The target was an ACT domain-containing protein from Burkholderiaceae.

Target sequence: MNSLTVITTDRTGLIAELSGLLATNGVNVAAMDGRAVGTNAILHIDVDNLSAAMAVLTRAGCQVMSDEVLTLQVENVPGALARVASELAEANLDIRMMRTVSRQPDSCIVTIATSDNAQAKRLLADRLV

Starting minibinder sequence: MMRKLVFRVIVTKKVNGERITYDYEIERRSEDNIPVVVEELLEEVSEKVGGDITIREFEIHWEDE

Co-folded model of the target and the binder:
Amino acid sequence: MNSLTVITTDRTGLIAELSGLLATNGVNVAAMDGRAVGTNAILHIDVDNLSAAMAVLTRAGCQVMSDEVLTLQVENVPGALARVASELAEANLDIRMMRTVSRQPDSCIVTIATSDNAQAKRLLADRLV
Amino acid sequence: MMRKLVFRVIVTKKVNGERITYDYEIERRSEDNIPVVVEELLEEVSEKVGGDITIREFEIHWEDE
């Protein structure tokens, strides 16, 4: 199974809509979870066909990322990302990619890839979404 | 072919201006893929809570044991 992270605007019926699209396109789902973060929904979906799932969900208007990233919610204030970067550096973790994928008045959703994502998840557990 | 699904959901509902949180766990045996079952499970939760609910988080998976 392969994991996807899905970010989209939250709305009534979102989960049923995305599930229906996956089913209609023959994507087998082994597990899924989701949570509301600000005006967004963040979903994690385990699928058998990564390419098909990404294509379907991208056509539906979602931001879709494969495995190998952490998704964080951080404050939308100056220096918030620099502090995350400093915490990772102090733990001797390299940042391979860091990208803001949603920005709202109070918070940002950021994706990060590191040299050791398992350790980064433990370090940043209180901000994972 | 029937396997056990475990579904957990946290929803909120406004009651007299307050947000009330409900946390449910539902076990279901099914031979259908997760996406097919999700709508049934969400409808069941909506009926239990009543009114307009907001899904705060959910998780669903097959239980192997």

All structures and effects described here were computed, with each design judged at its modelled interface, and none was measured.

The first candidate, p.Pro35Ala/p.Glu57Ser, had a strongly positive predicted effect and replaced the starting design as the baseline. In the binder's helix, Pro35 had rested against target Ser19 and Val29; alanine kept these contacts and added Ala23. In the binder's third strand, Ser57 lay against target Arg35, as glutamate had. Alanine may have seated the helix more snugly, although neither mutation was tested alone.

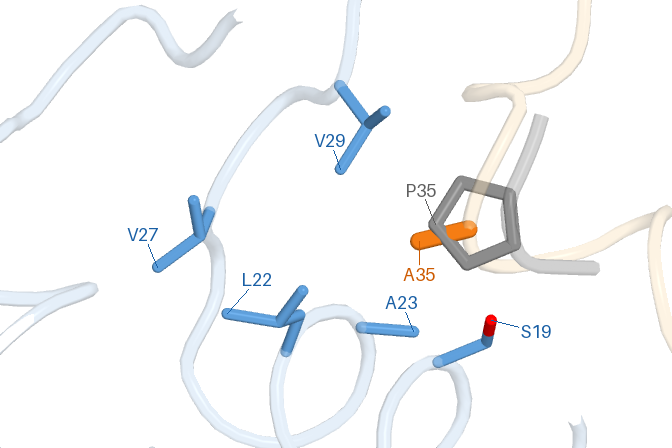
Mutation p.Pro35Ala, old side chain gray and new orange, with target Ser19, Ala23 and Val29 in blue. The close-ups each come from a single predicted structure, whose polar contacts are dashed; a bond that most other predictions lack is treated as absent in the text.

For p.Glu39Gln/p.Phe58Ala, the predicted effect was strongly negative. Binder Phe58 had covered target Ile15, Met32, Asp33, Gly34 and Leu43 while pairing with the Gly34 backbone. The binder now docked differently: Ala58 hydrogen-bonded to target Thr100, and helix position 39 exchanged target Ala16 for Ser86. Losing the ring probably removed a hydrophobic anchor.

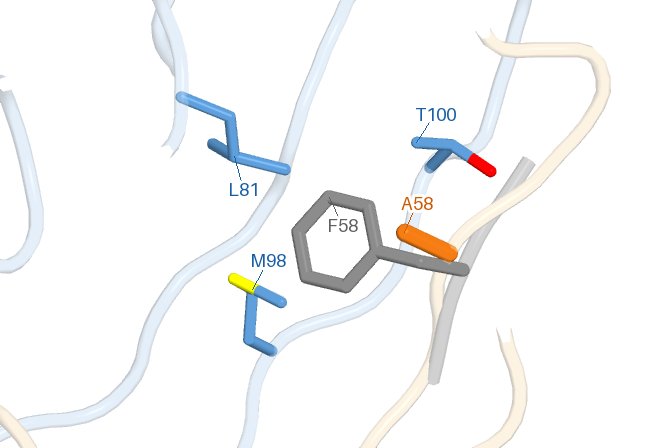
Mutation p.Phe58Ala near target Leu81, Met98 and Thr100, with the old binder superimposed on the new pose.

The strand mutations p.Ser57Gln/p.Glu59Val were predicted to be neutral, leaving the baseline unchanged. The new side chains still met target Arg35 and Asp33, respectively, suggesting tolerant positions. An added backbone hydrogen bond between binder Ile34 and target Val29 brought no evident benefit.

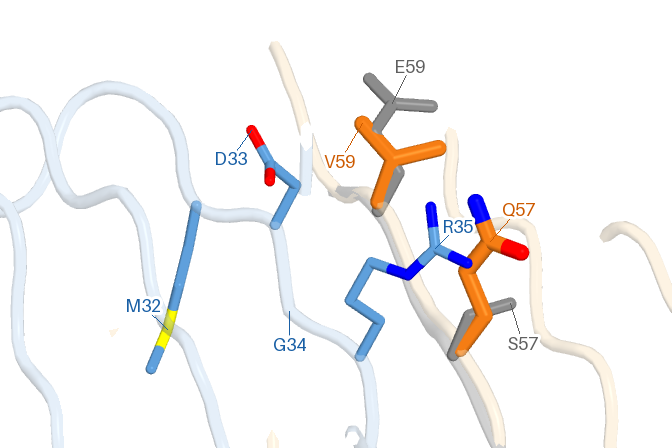
Mutations p.Ser57Gln/p.Glu59Val with target Asp33 and Arg35.

Combining p.Val36Ala/p.Phe58His gave a strongly negative predicted effect, and the binder could not be placed reliably. Its Val36 had only grazed target Ala23, so the likelier cause was the smaller, more polar histidine facing the nonpolar target residues Ile15, Met32 and Leu43.

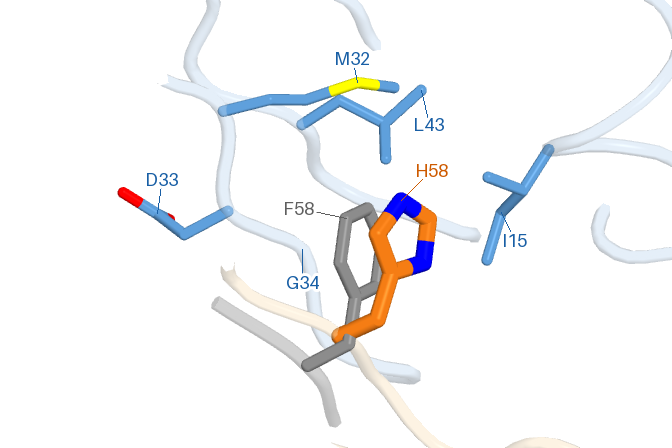
Mutation p.Phe58His, superimposed on the earlier pose, with target Ile15, Met32 and Leu43.

The predicted effect of p.Asn33Asp/p.Lys48Arg was negative. Binder loop residue Asn33 had touched target Asn28 and hydrogen-bonded to the backbone of Val27 and Val29. Aspartate lost the Val27 bond, plausibly because its carboxylate cannot donate a hydrogen as an amide can. Helix position 48 made no lasting target contact with either side chain.

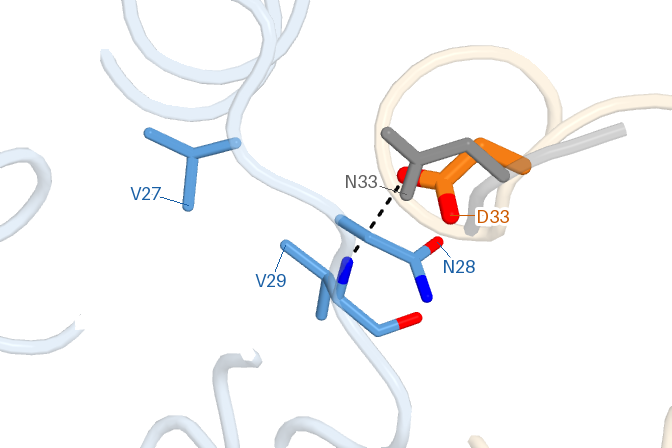
Mutation p.Asn33Asp with target Val27, Asn28 and Val29.

With p.Asn33Thr/p.Glu59Leu, the prediction was strongly negative. Binder Thr33 lost the asparagine's hydrogen bonds and merely brushed target Ala23, while Leu59 stayed against target Asp33. The binder's helix also lost contacts, Ile34 with target Ala30 and Ala35 with target Ala23 and Val29. New strand contacts from binder His61 and Trp62 did not compensate. Asparagine thus appeared to hold the start of the helix against the target.

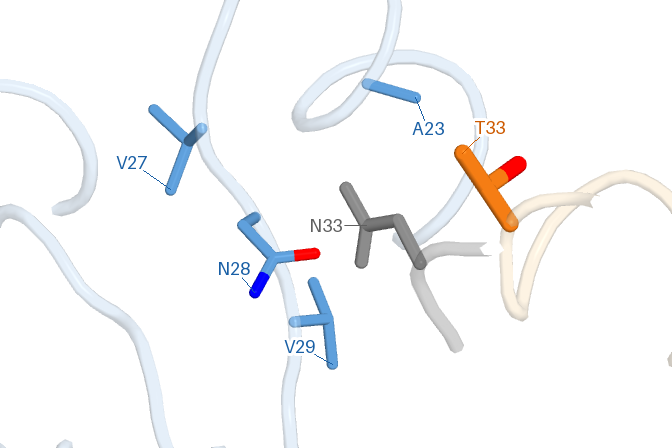
Mutation p.Asn33Thr with target Ala23, Val27, Asn28 and Val29.

Candidate p.Thr54Arg/p.His61Gly had a positive predicted effect and became the baseline. In the binder's third strand, position 54 lacked a stable target contact before and after, and position 61 still only skimmed target Ala30 and Ala31. Binder Ile34 gained a backbone hydrogen bond with target Val29, while Trp62 stopped packing against target Ala30. These contacts did not clearly explain the gain.

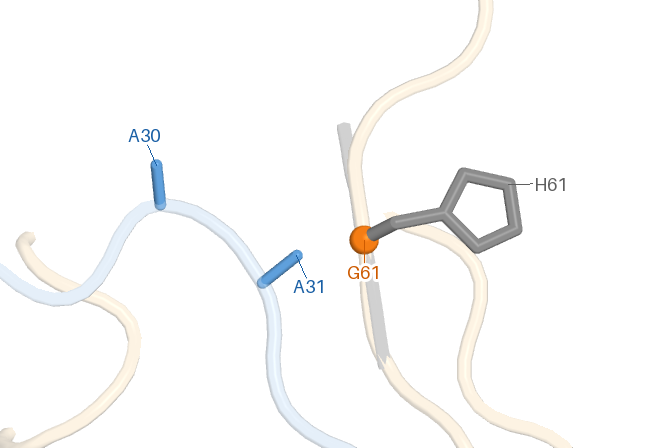
Mutation p.His61Gly with target Ala30 and Ala31.

Introducing p.Val36Arg/p.Gly61Leu had a strongly negative predicted effect, leaving no dependable binding arrangement. The replaced residues had made only glancing contact, Val36 with target Ala23 and Gly61 with target Ala30 and Ala31. Added charge or bulk may have been poorly accommodated, but the cause remained unresolved.

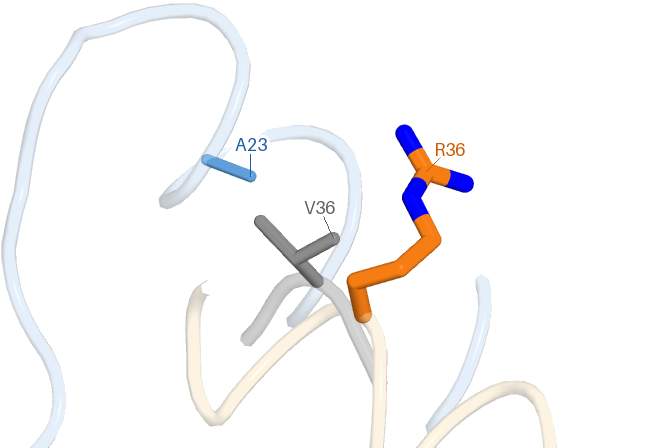
Mutation p.Val36Arg, superimposed on the earlier pose, with target Ala23.

For p.Ala35Leu/p.Ile60Val, the predicted effect was strongly negative. Binder Leu35 kept target Ser19 and Val29 but reached Leu22 and Met32 in place of Ala23, and binder Asn33 lost its hold on target Val27, Asn28 and Val29. Val60 preserved both packing and backbone pairing with target Met32. The larger residue at position 35 had probably displaced the neighbouring loop.

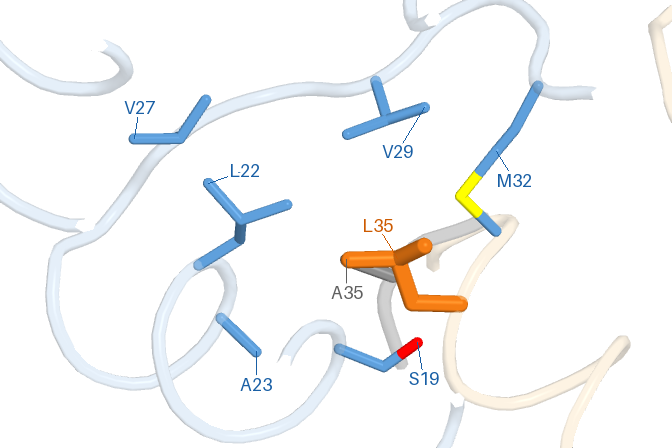
Mutation p.Ala35Leu with target Ser19, Leu22, Val29 and Met32.

The helix mutations p.Ile34Val/p.Ala35Thr produced a strongly negative prediction, with no trustworthy placement. Binder Ile34 had lain against target Val29 and Ala30, and Ala35 against Ser19, Ala23 and Val29. Branched, polar threonine may have fitted that small space badly, though shortening Ile34 could also have contributed.

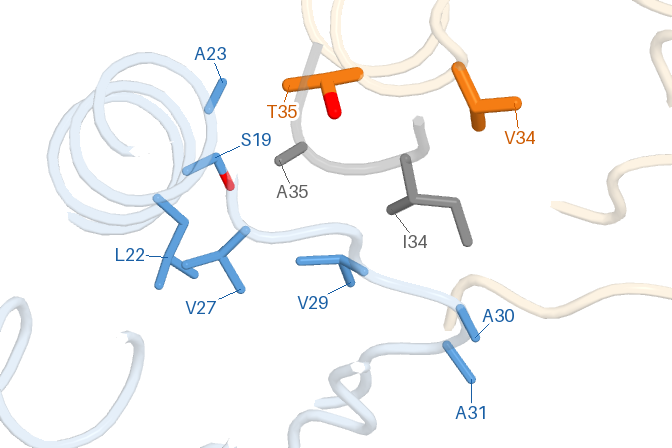
Mutations p.Ile34Val/p.Ala35Thr, superimposed on the earlier pose, with target Ser19, Ala23, Val29 and Ala30.

Candidate p.Val36Leu/p.Glu59Met was predicted to be neutral and was not retained. Binder Leu36 met target Ala23 more fully than valine had, and Met59 remained on target Asp33. The helix gained further contacts with target Ser19 and Ala16, but binder Ile60 stopped packing against target Met32, perhaps offsetting them.

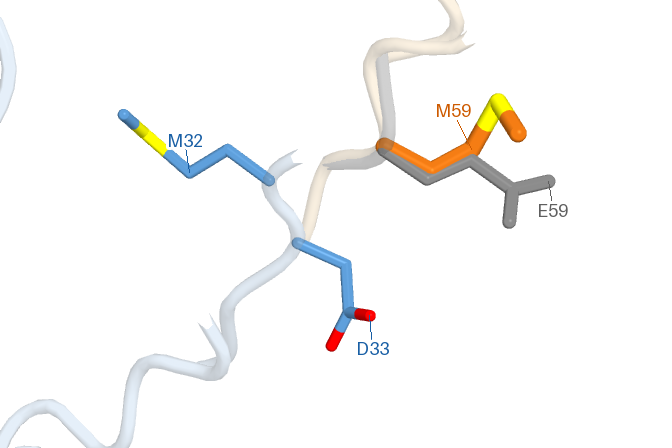
Mutation p.Glu59Met with target Met32 and Asp33.

The predicted effect of p.Glu39Ile/p.Ile55Val was positive, and both mutations entered the baseline. Binder Glu39 had touched target Ala16, whereas isoleucine also reached Ser19. In the strand, Val55 maintained the contact with target Ile15. A nonpolar side chain plausibly suited this uncharged patch of the target's helix better than a carboxylate, although the two mutations were not separated.

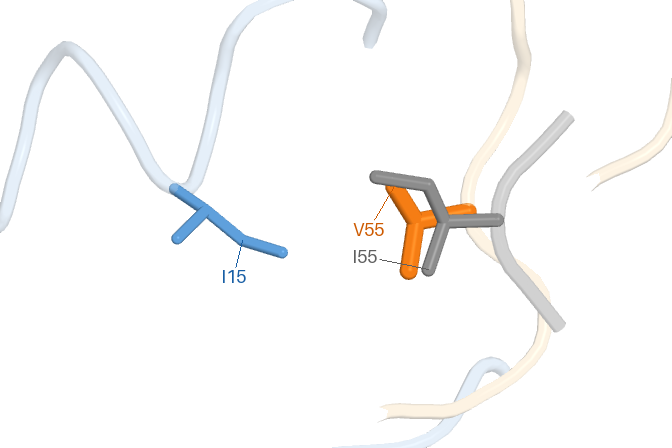
Mutation p.Ile55Val with target Ile15.

With p.Ala35Tyr/p.Ile39Tyr, the predicted effect was strongly negative and the binder's position became uncertain. Both original residues had faced the target's helix, together covering Ala16, Ser19 and Ala23. Such small residues let helices approach closely, probably leaving too little room for the aromatic rings.

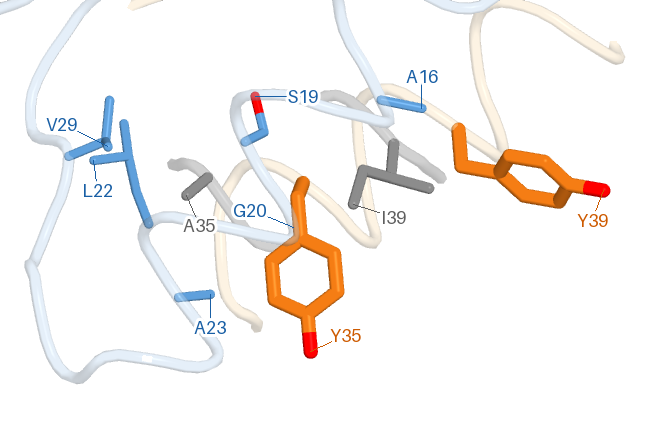
Mutations p.Ala35Tyr/p.Ile39Tyr with target Ala16, Ser19, Ala23 and Val29.

Mutations p.Val55Glu/p.Phe58Pro had a strongly negative predicted effect and yielded no reliable complex. Glutamate introduced charge where valine had met target Ile15. Proline removed both the aromatic ring and the backbone amide hydrogen available for pairing with target Gly34. Either change could have disrupted the strand's attachment.

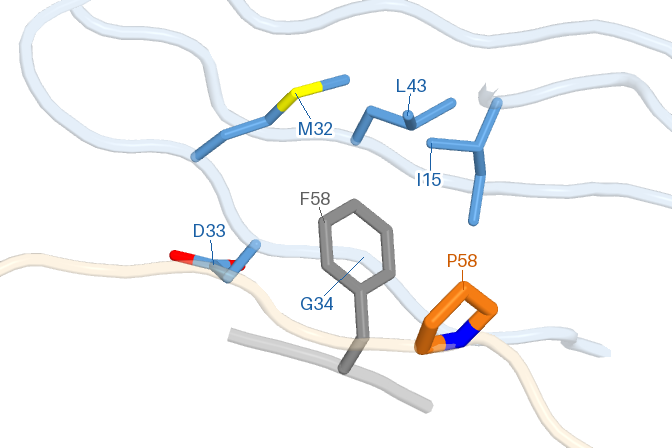
Mutation p.Phe58Pro, superimposed on the earlier pose, with target Ile15, Met32 and Gly34.

For p.Ala35Glu/p.Phe58Ile, the prediction was again strongly negative, without a credible docking. Glutamate would have brought bulk and charge into alanine's niche beside target Ala23 and Val29. Isoleucine, though hydrophobic, may have lacked the ring's reach across target Ile15, Met32 and Leu43.

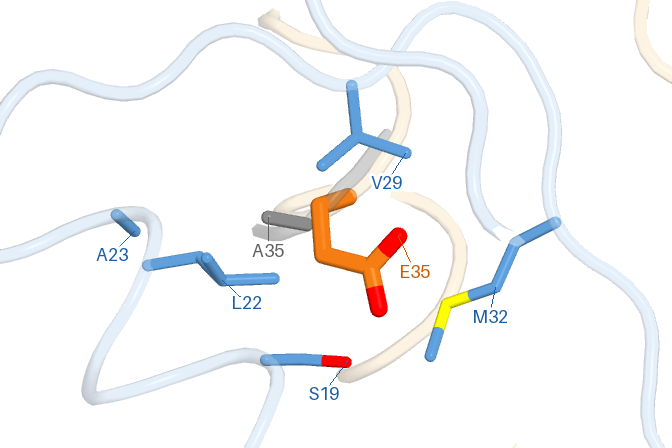
Mutation p.Ala35Glu, superimposed on the earlier pose, with target Ser19, Ala23 and Val29.

The predicted effect of p.Val49Ala/p.Ile53Val was neutral, and the baseline stood. Binder helix position 49 had no persistent target contact either way, and shortening loop residue Ile53 removed only a marginal touch on target Thr12, consistent with both being peripheral.

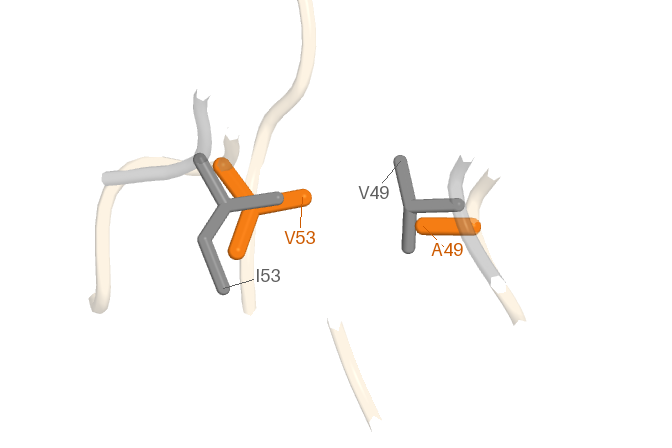
Mutations p.Val49Ala/p.Ile53Val, with no target residue near enough to draw.

Candidate p.Ile34Leu/p.Val38Leu was also predicted to be neutral and was not adopted. Binder Leu34 preserved the contacts with target Val29 and Ala30. Leu38 settled against target Ile15 and Met32, whereas valine had scarcely reached Ile15 and Ser19. Losses elsewhere may have cancelled this gain: binder Ile39 left target Ala16, Arg54 lost a salt bridge that the baseline by then made with target Asp10, and Trp62 lost its hydrogen bond to the target's Ala30 backbone.

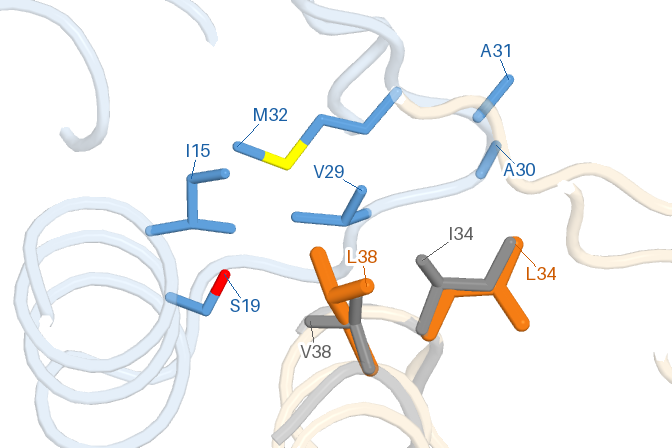
Mutations p.Ile34Leu/p.Val38Leu with target Ile15, Val29, Ala30 and Met32.

The best design carried p.Pro35Ala/p.Glu39Ile/p.Thr54Arg/p.Ile55Val/p.Glu57Ser/p.His61Gly, whose combined predicted effect relative to the start was strongly positive, with a confidently modelled interface.

Final sequence: MMRKLVFRVIVTKKVNGERITYDYEIERRSEDNIAVVVIELLEEVSEKVGGDIRVRSFEIGWEDE

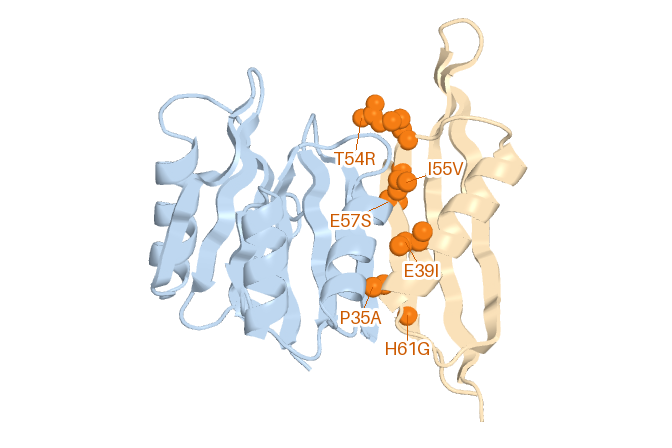
The final complex, target pale blue and binder pale orange, with side chains that differ from the start as orange spheres.

Overall, the predictions favored a binder that paired a strand with the target's strand and laid a helix against its helix. Binder Arg56, Phe58 and Ile60 made backbone hydrogen bonds with target Ala36, Gly34 and Met32, respectively. The preferred side chains were a large, nonpolar ring at binder position 58, over target Ile15, Met32 and Leu43; a small alanine at 35, between target Ser19, Ala23 and Val29; and an asparagine amide at 33, bonded to the target's loop backbone. Aliphatic residues at binder positions 34, 39, 42 and 55 completed the packing, and Arg54 paired with target Asp10, while positions 57 and 59 tolerated varied chemistry.

The predictions disfavored replacing binder Phe58, putting anything larger than alanine at position 35, or removing the amide at 33, although each pattern was inferred from paired mutations. Extra hydrophobic contact brought no predicted advantage when it came at the cost of existing interactions.